# Reading a nanobody interface with a DUF4258 protein

The target is a DUF4258 domain-containing protein from Pseudomonadota: MDFSDAIFSEHAKSEAERRDIPEDVIRQCLSRPSLVRNVRSGRVVVQREIAFGDPPRHYLLRIFVDIDRSPPRVVTVYRTSKIAKYIGAP

The starting nanobody, numbered sequentially rather than by an antibody scheme: QVQLVESGGGSAQPGGSLRLSCAVSGSGYRLILVGWFRQAPGKQRELVARINAGNGRTNYADSVKGRFTISRDNGWNTVYLQSNSLKPEDSAVYYCNVLARYGDSDILYSYWGQGTQVTVSS

Predicted starting complex, target first:
Amino acid sequence: MDFSDAIFSEHAKSEAERRDIPEDVIRQCLSRPSLVRNVRSGRVVVQREIAFGDPPRHYLLRIFVDIDRSPPRVVTVYRTSKIAKYIGAP
Amino acid sequence: QVQLVESGGGSAQPGGSLRLSCAVSGSGYRLILVGWFRQAPGKQRELVARINAGNGRTNYADSVKGRFTISRDNGWNTVYLQSNSLKPEDSAVYYCNVLARYGDSDILYSYWGQGTQVTVSS
């Protein structure tokens, strides 16, 4: 599933800026996710492994999206080095 | 495993219409989102239309609003894209896509069809 049409909430914009996550990196993940997980009814987390920083390190980008809206809305975003925690089955 | 087969593509004149179909088969799944995407040569794949299987809400690309309509049968065995007032810029391969869930698993699976060509003469 491709979520490139998703719009950002003001909170998501603020979190992306605060966490220094470029918008183009977020949109790449939204367009070509590696994994989508259900968080709760109407909310999913869109995930993709990324290389980020200087020097580059591997992270999992996690983007929370409300899919019960039209268009979908990005609620928040963060990256984590704890990749194995979020890729496996619960 | 979900399988998707698109049909209904072909050639059209400007101002014409085509109805695309996506046959959804398999067992043990529940649909979350169903969408139509398209890709023209040398361009990135883009959303055309999406429908939420849980609440029926739809979303359309600005370029197709008022011209295209996503719909489905009662059982979600077939999803449609009614494409009216076709333009040369609508020429692309059209792909059906679903986001599906199995049981209570948190993992959601994305499935793509093989695509159907739509060609609108200039």

The site joins the target's N-terminus (Met1 to Asp5), a strand around Val36 and a loop from Ile67 to Pro71. All structures and binding outcomes here are computed predictions, not measurements. Each design is compared with the reference, the best one so far.

## 1. N97S + S110R

In CDR3, Asn97 rests against target Met1, and Ser110 hydrogen-bonds to that methionine's backbone. Assume N97S + S110R were introduced. Is binding predicted to drop?

Yes, steeply, and no reliable pose emerges. Arginine may be too long to replace serine's short-range bond.

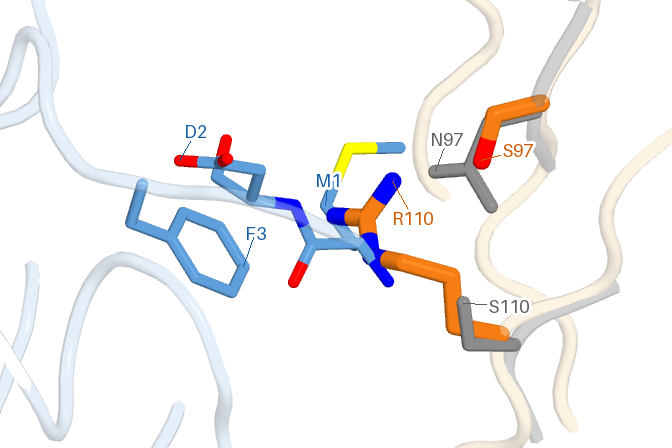
N97S and S110R overlaid on the reference pose near target Met1, with old side chains gray, new ones orange and target residues blue. In every panel, a dashed line is a polar contact in that particular model; only those that persist from model to model count as bonds in the text.

## 2. L33Q + I107L

Leu33 in CDR1 contacts target Met1, Phe3 and Ile67, while Ile107 in CDR3 meets target Ala89. What does L33Q + I107L do to affinity?

It greatly reduces predicted affinity, leaving the placement uncertain. Polar glutamine probably suits that greasy cluster poorly.

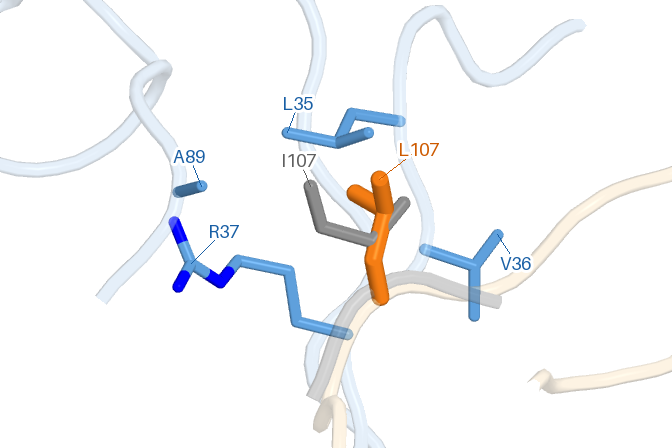
I107L overlaid on the reference pose near target Leu35 and Ala89.

## 3. D106P + S110R

Asp106 in CDR3 pairs backbones with target Asn38, and Ser110 bonds to target Met1. Does D106P + S110R reduce affinity?

Yes, predicted affinity falls sharply, without a dependable pose. S110R recurs from design 1, making it the likelier cause.

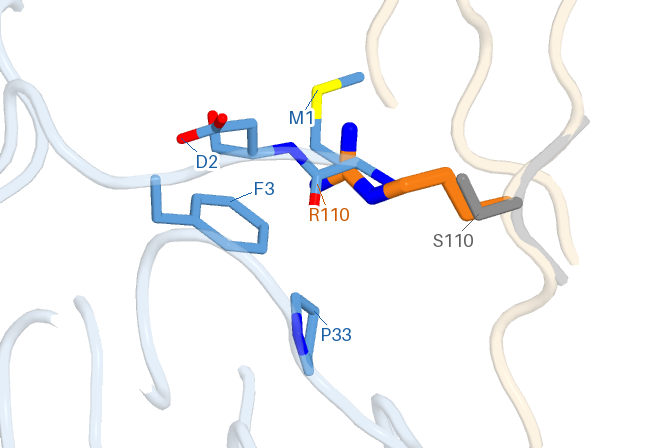
S110R overlaid on the reference pose near target Met1 and Pro33.

## 4. N52Q + L99E

Asn52 in CDR2 bonds to the backbone of target Ile67, and Leu99 in CDR3 covers target Met1 and Val36. Is N52Q + L99E better, worse or the same for binding?

Much worse, by prediction, with no settled docking. Burying glutamate against hydrophobic residues is probably costly, and glutamine may overshoot the backbone bond.

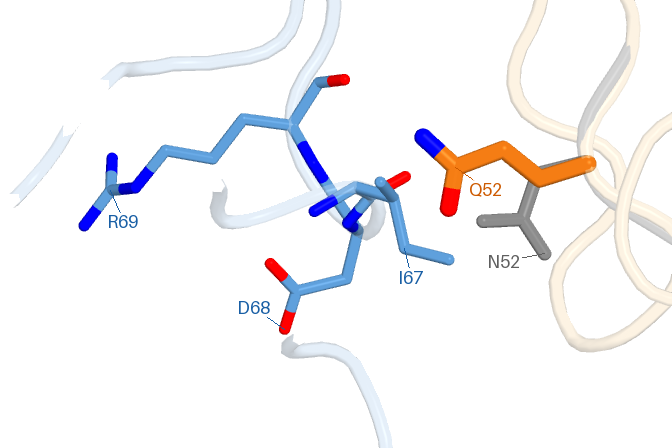
N52Q overlaid on the reference pose near target Ile67 to Arg69.

## 5. L33F + L108K

Leu33 sits in the hydrophobic cluster. Leu108 in CDR3 pairs backbones with target Val36 and lies against it, Arg37, Asn38 and Val44. Is L33F + L108K going to bind worse?

Yes, far worse in the model, which cannot place it confidently. Lysine may dislike the valines, and phenylalanine may crowd the cluster.

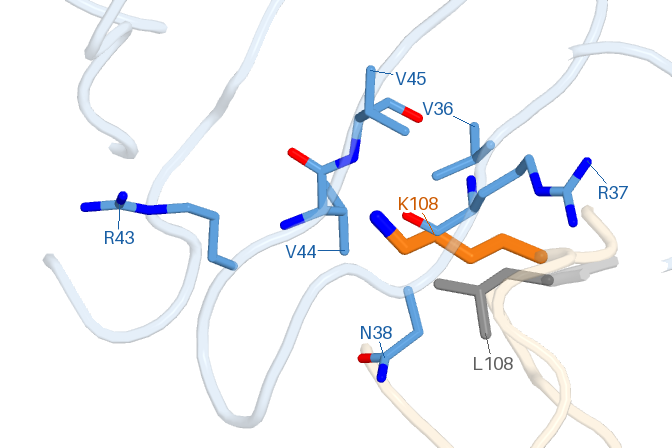
L108K overlaid on the reference pose near target Val36 and Val44.

## 6. N59F + S110L

Asn59 in CDR2 hydrogen-bonds to target Asp5 and Ser70 and touches Pro71, while Ser110 bonds to target Met1. If the reference acquires N59F + S110L, which way would binding move?

Far downward, the prediction says, and the pose becomes doubtful. Neither new side chain can hydrogen-bond, which plausibly explains the loss.

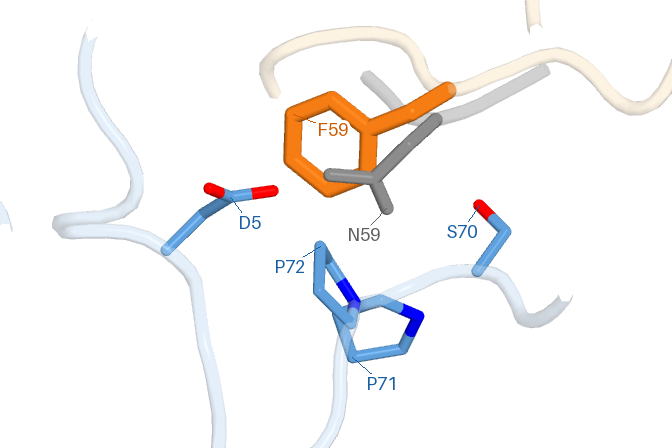
N59F near target Asp5, Ser70 and Pro71.

## 7. L99F + L108F

Both leucines touch target Val36, with Leu99 also reaching Met1 and Leu108 reaching Val44. Assume L99F + L108F were introduced. Is binding predicted to drop?

Yes, heavily, with no trustworthy arrangement. Both positions stay hydrophobic, so size may matter: at least one ring may lack room.

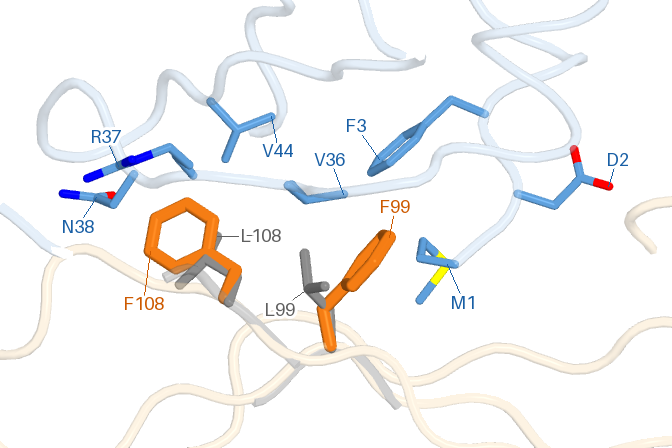
L99F and L108F overlaid on the reference pose near target Met1, Val36 and Val44.

## 8. R50H + I107V

Arg50 in CDR2 forms a salt bridge with target Asp5 and bonds to the Asp2 backbone. Ile107 touches target Ala89. What does R50H + I107V do to affinity?

Computed affinity plunges, and the binder's position is unresolved. Histidine, shorter and mostly neutral, probably cannot replace arginine's two interactions.

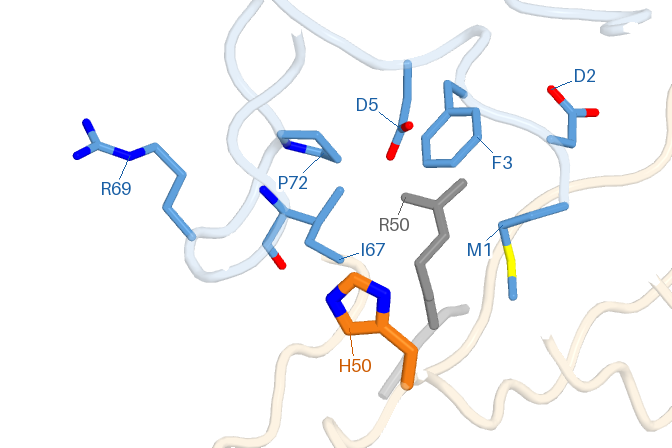
R50H near target Asp2 and Asp5.

## 9. R101G + L108E

Arg101 in CDR3 leans on target Asn38, and Leu108 lines the same strand. Does R101G + L108E reduce affinity?

Yes, the predicted decrease is large, and no convincing complex forms. Glutamate brings charge to the target's valines, while glycine may loosen the binder's loop.

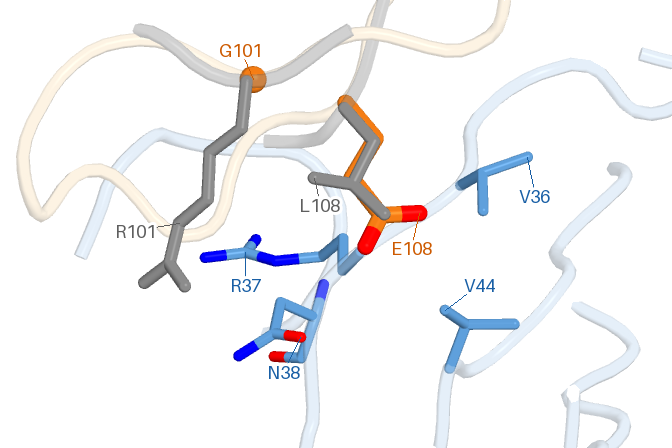
R101G and L108E overlaid on the reference pose near target Val36 to Asn38.

## 10. V34A + R57L

Val34 in CDR1 only grazes target Met1, and Arg57 in CDR2 brushes target Asp68 and Arg69. Is V34A + R57L better, worse or the same for binding?

Better, by prediction, and it becomes the reference. Ala34 remains marginal, while Leu57 settles against target Asp68, Arg69 and Ser70. Closer packing and one less positive charge near Arg69 may help, though neither replacement is tested alone.

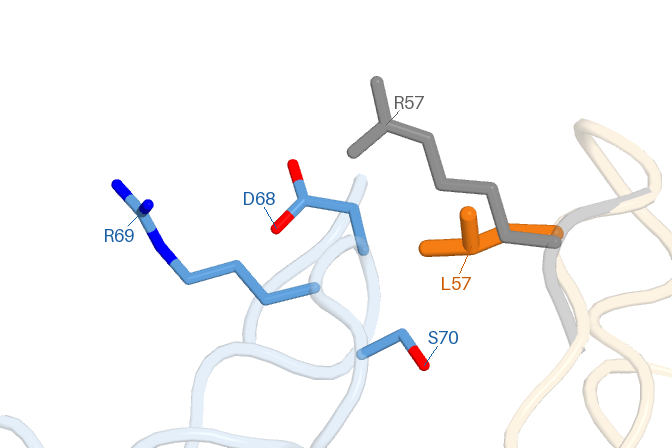
R57L near target Asp68, Arg69 and Ser70.

## 11. D106P + L108F

Asp106 and Leu108 pair backbones with target Asn38 and Val36 respectively, and Leu108 also lies against Arg37. Is D106P + L108F going to bind worse?

No, it is predicted to bind better, and both replacements carry forward. The backbone bonds survive, Pro106 adds contact with target Pro90, and Phe108 covers target Val36, Asn38 and Val44. Elsewhere, Leu57 leaves target Asp68, and binder Arg45 nears the like-charged target Arg32.

Proline may stiffen the loop while the ring covers the valines. Their success here points to S110R and L99F as the trouble in designs 3 and 7, although the reference has since changed.

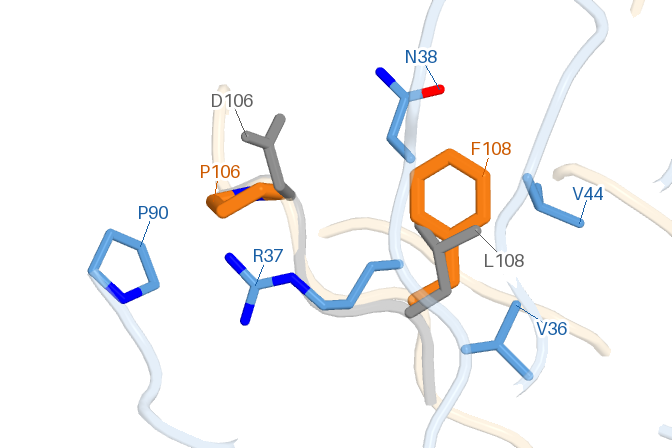
D106P and L108F near target Val36, Asn38, Val44 and Pro90.

## 12. R50H + L99R

Arg50 holds target Asp2 and Asp5, and Leu99 covers target Met1 and Val36. If the reference acquires R50H + L99R, which way would binding move?

Steeply downward in the model, with no credible pose. The pair probably sacrifices a salt bridge and pushes charge into a hydrophobic patch.

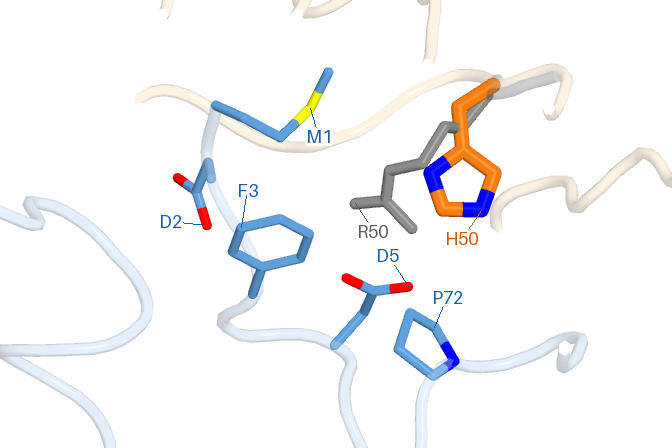
R50H overlaid on the reference pose near target Asp2 and Asp5.

## 13. P106H + S110F

Pro106 meets target Asn38 and Pro90, while Ser110 bonds to target Met1. Assume P106H + S110F were introduced. Is binding predicted to drop?

Yes, severely, and the docking is unclear. Like arginine and leucine, phenylalanine may be too large at 110, and losing proline may add to the cost.

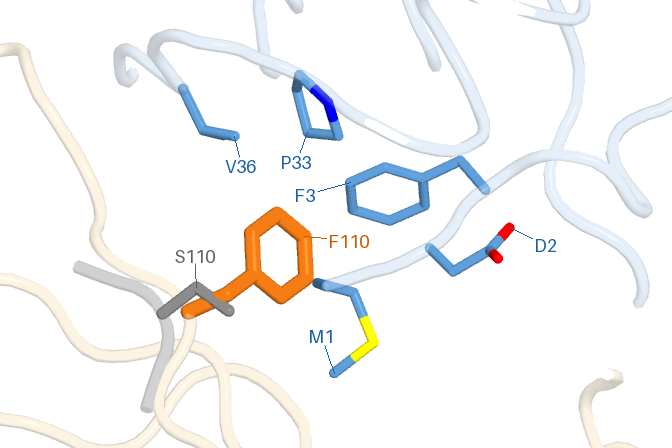
S110F overlaid on the reference pose near target Met1 and Pro33.

## 14. I32L + L99P

Ile32 in CDR1 skims target Ile67, and Leu99 rests on target Met1 and Val36. What does I32L + L99P do to affinity?

It cuts predicted affinity drastically, leaving no firm placement. Proline lacks leucine's reach and may distort the base of CDR3.

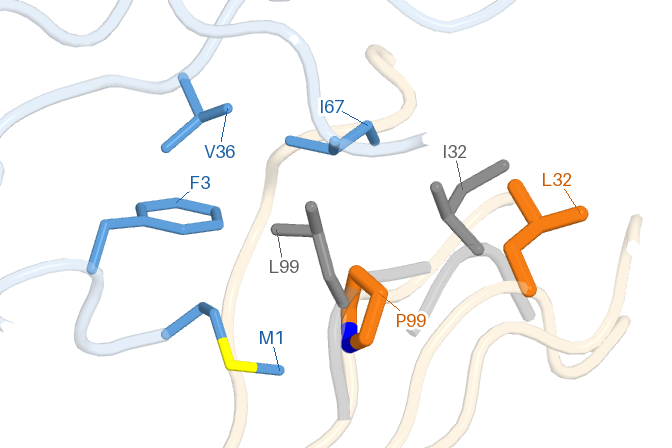
I32L and L99P overlaid on the reference pose near target Met1, Val36 and Ile67.

## 15. N52H + N55W

In CDR2, Asn52 bonds to the backbone of target Ile67, and Asn55 lightly touches target Asp68. Does N52H + N55W reduce affinity?

Yes, computed affinity falls a long way, and the pose is unreliable. Two rings may be too bulky beside this target loop.

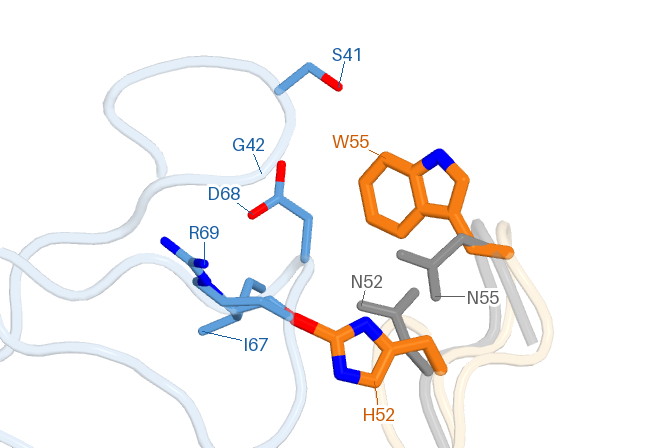
N52H and N55W near target Ile67 to Arg69.

## 16. L33G + N97Y

Leu33 and Asn97 both touch target Met1, with Leu33 also reaching Phe3 and Ile67. Is L33G + N97Y better, worse or the same for binding?

Far worse, by prediction, without a well-defined complex. Glycine probably leaves a cavity, and tyrosine may crowd Met1.

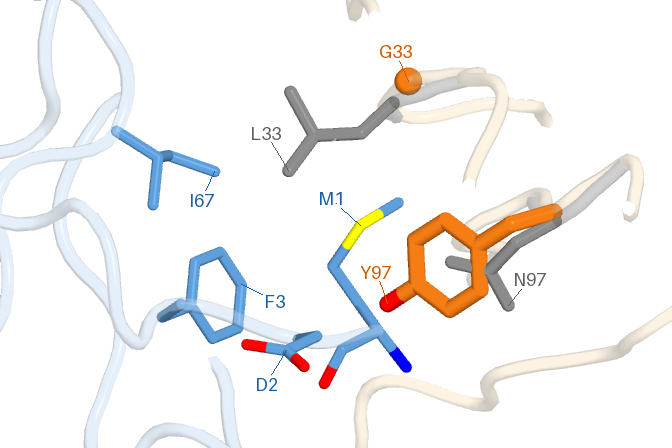
L33G and N97Y overlaid on the reference pose near target Met1, Phe3 and Ile67.

## 17. L33F + R101K

Leu33 fills the hydrophobic cluster, while Arg101 now makes only glancing contact with target Asn38. Is L33F + R101K going to bind worse?

Yes, much worse in the model, with its position in doubt. R101K is conservative and peripheral, so an oversized Phe33 is the stronger suspect.

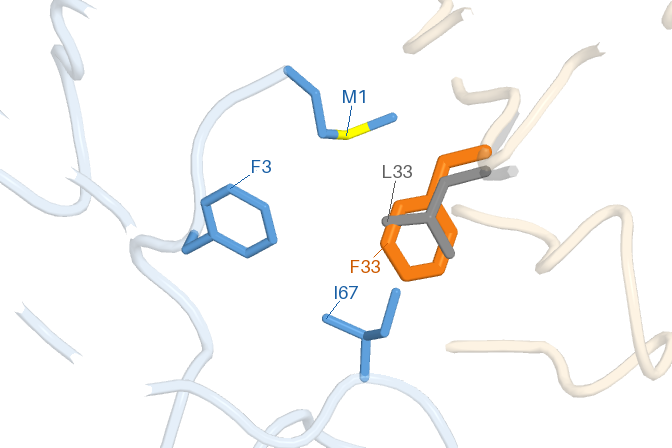
L33F near target Met1, Phe3 and Ile67.

## 18. A100V + Y109E

Neither Ala100 nor Tyr109, both in CDR3, touches the target consistently. If the reference acquires A100V + Y109E, which way would binding move?

Upward, the prediction says, making this the new reference. Neither new residue makes lasting contact, so contacts do not explain the gain. An effect on loop shape is possible.

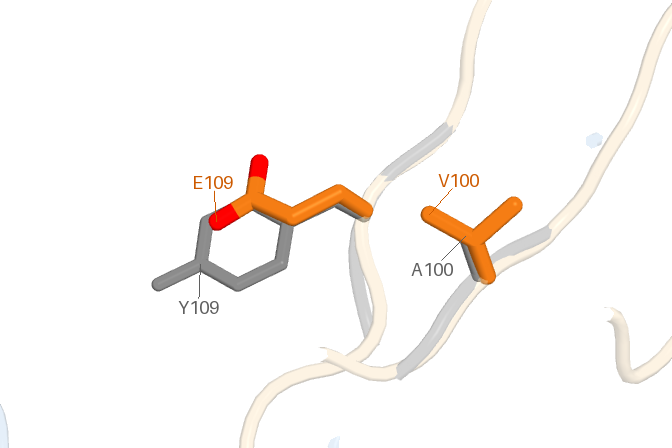
A100V and Y109E, with no target residue close enough to draw.

## 19. N52H + N59R

Asn52 bonds to the backbone of target Ile67. Asn59 bonds to target Asp5 and Ser70 and touches Pro71. Assume N52H + N59R were introduced. Is binding predicted to drop?

Yes, plainly, though not drastically. His52 trades its bond for packing on target Asp68. Arg59 forms a salt bridge with target Asp5 and keeps Pro71 but loses the Ser70 bond. Binder Ile107 gains contact with target Arg37, and binder Arg45 stops packing on target Asp2. The salt bridge apparently cannot repay the lost hydrogen bonds.

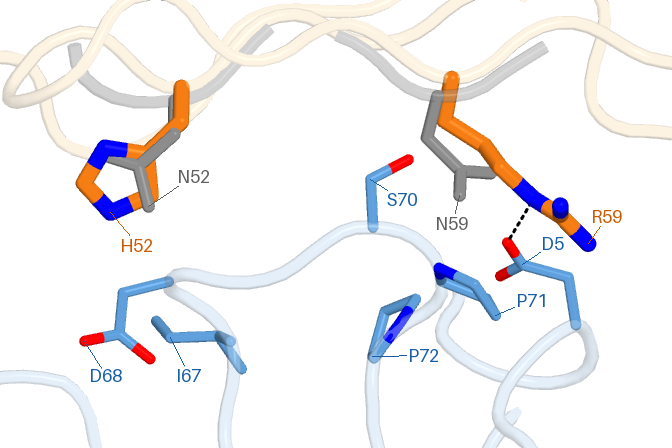
N52H and N59R near target Asp5, Ile67, Asp68 and Ser70.

## What this target wants

Design 18 is the best overall, carrying V34A + R57L + A100V + D106P + L108F + Y109E. It is predicted to bind far better than the start, with a confidently modelled interface.

Its sequence is: QVQLVESGGGSAQPGGSLRLSCAVSGSGYRLILAGWFRQAPGKQRELVARINAGNGLTNYADSVKGRFTISRDNGWNTVYLQSNSLKPEDSAVYYCNVLVRYGDSPIFESYWGQGTQVTVSS

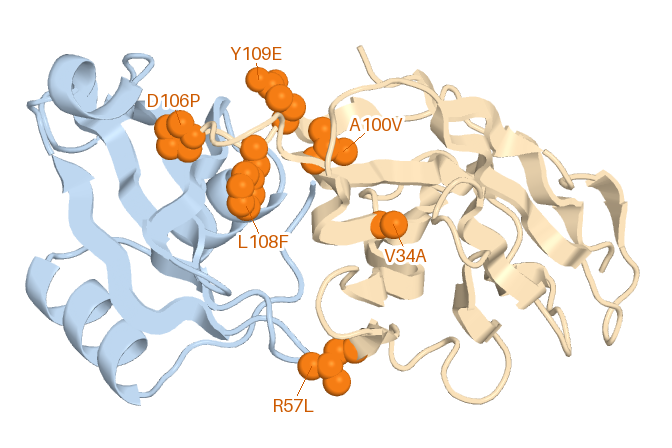
The final complex, with the target pale blue, the binder pale orange and side chains changed from the start as orange spheres.

The predictions favor a snug fit around target Met1: leucines at binder positions 33 and 99, Asn97 alongside, and small Ser110 bonding to the backbone. Framework Phe37 and Trp112 add to this cover. The target's Asp2 and Asp5 are met by binder Arg45 and Arg50.

Along the target's Ile67 to Pro71 loop, the predictions favor compact hydrogen-bonding Asn52 and Asn59, with Leu57 for packing. Along its Val36 strand, they favor preserved backbone pairing, with Pro106 and hydrophobic Phe108. Val100 and Glu109 accompany a gain without steady contact.

The predictions disfavor larger residues at 110, departures from leucine at 33 or 99, charge at 108, histidine at 50 and replacement of the bonding asparagines. Because every replacement comes paired with another, these single-position preferences remain inferences.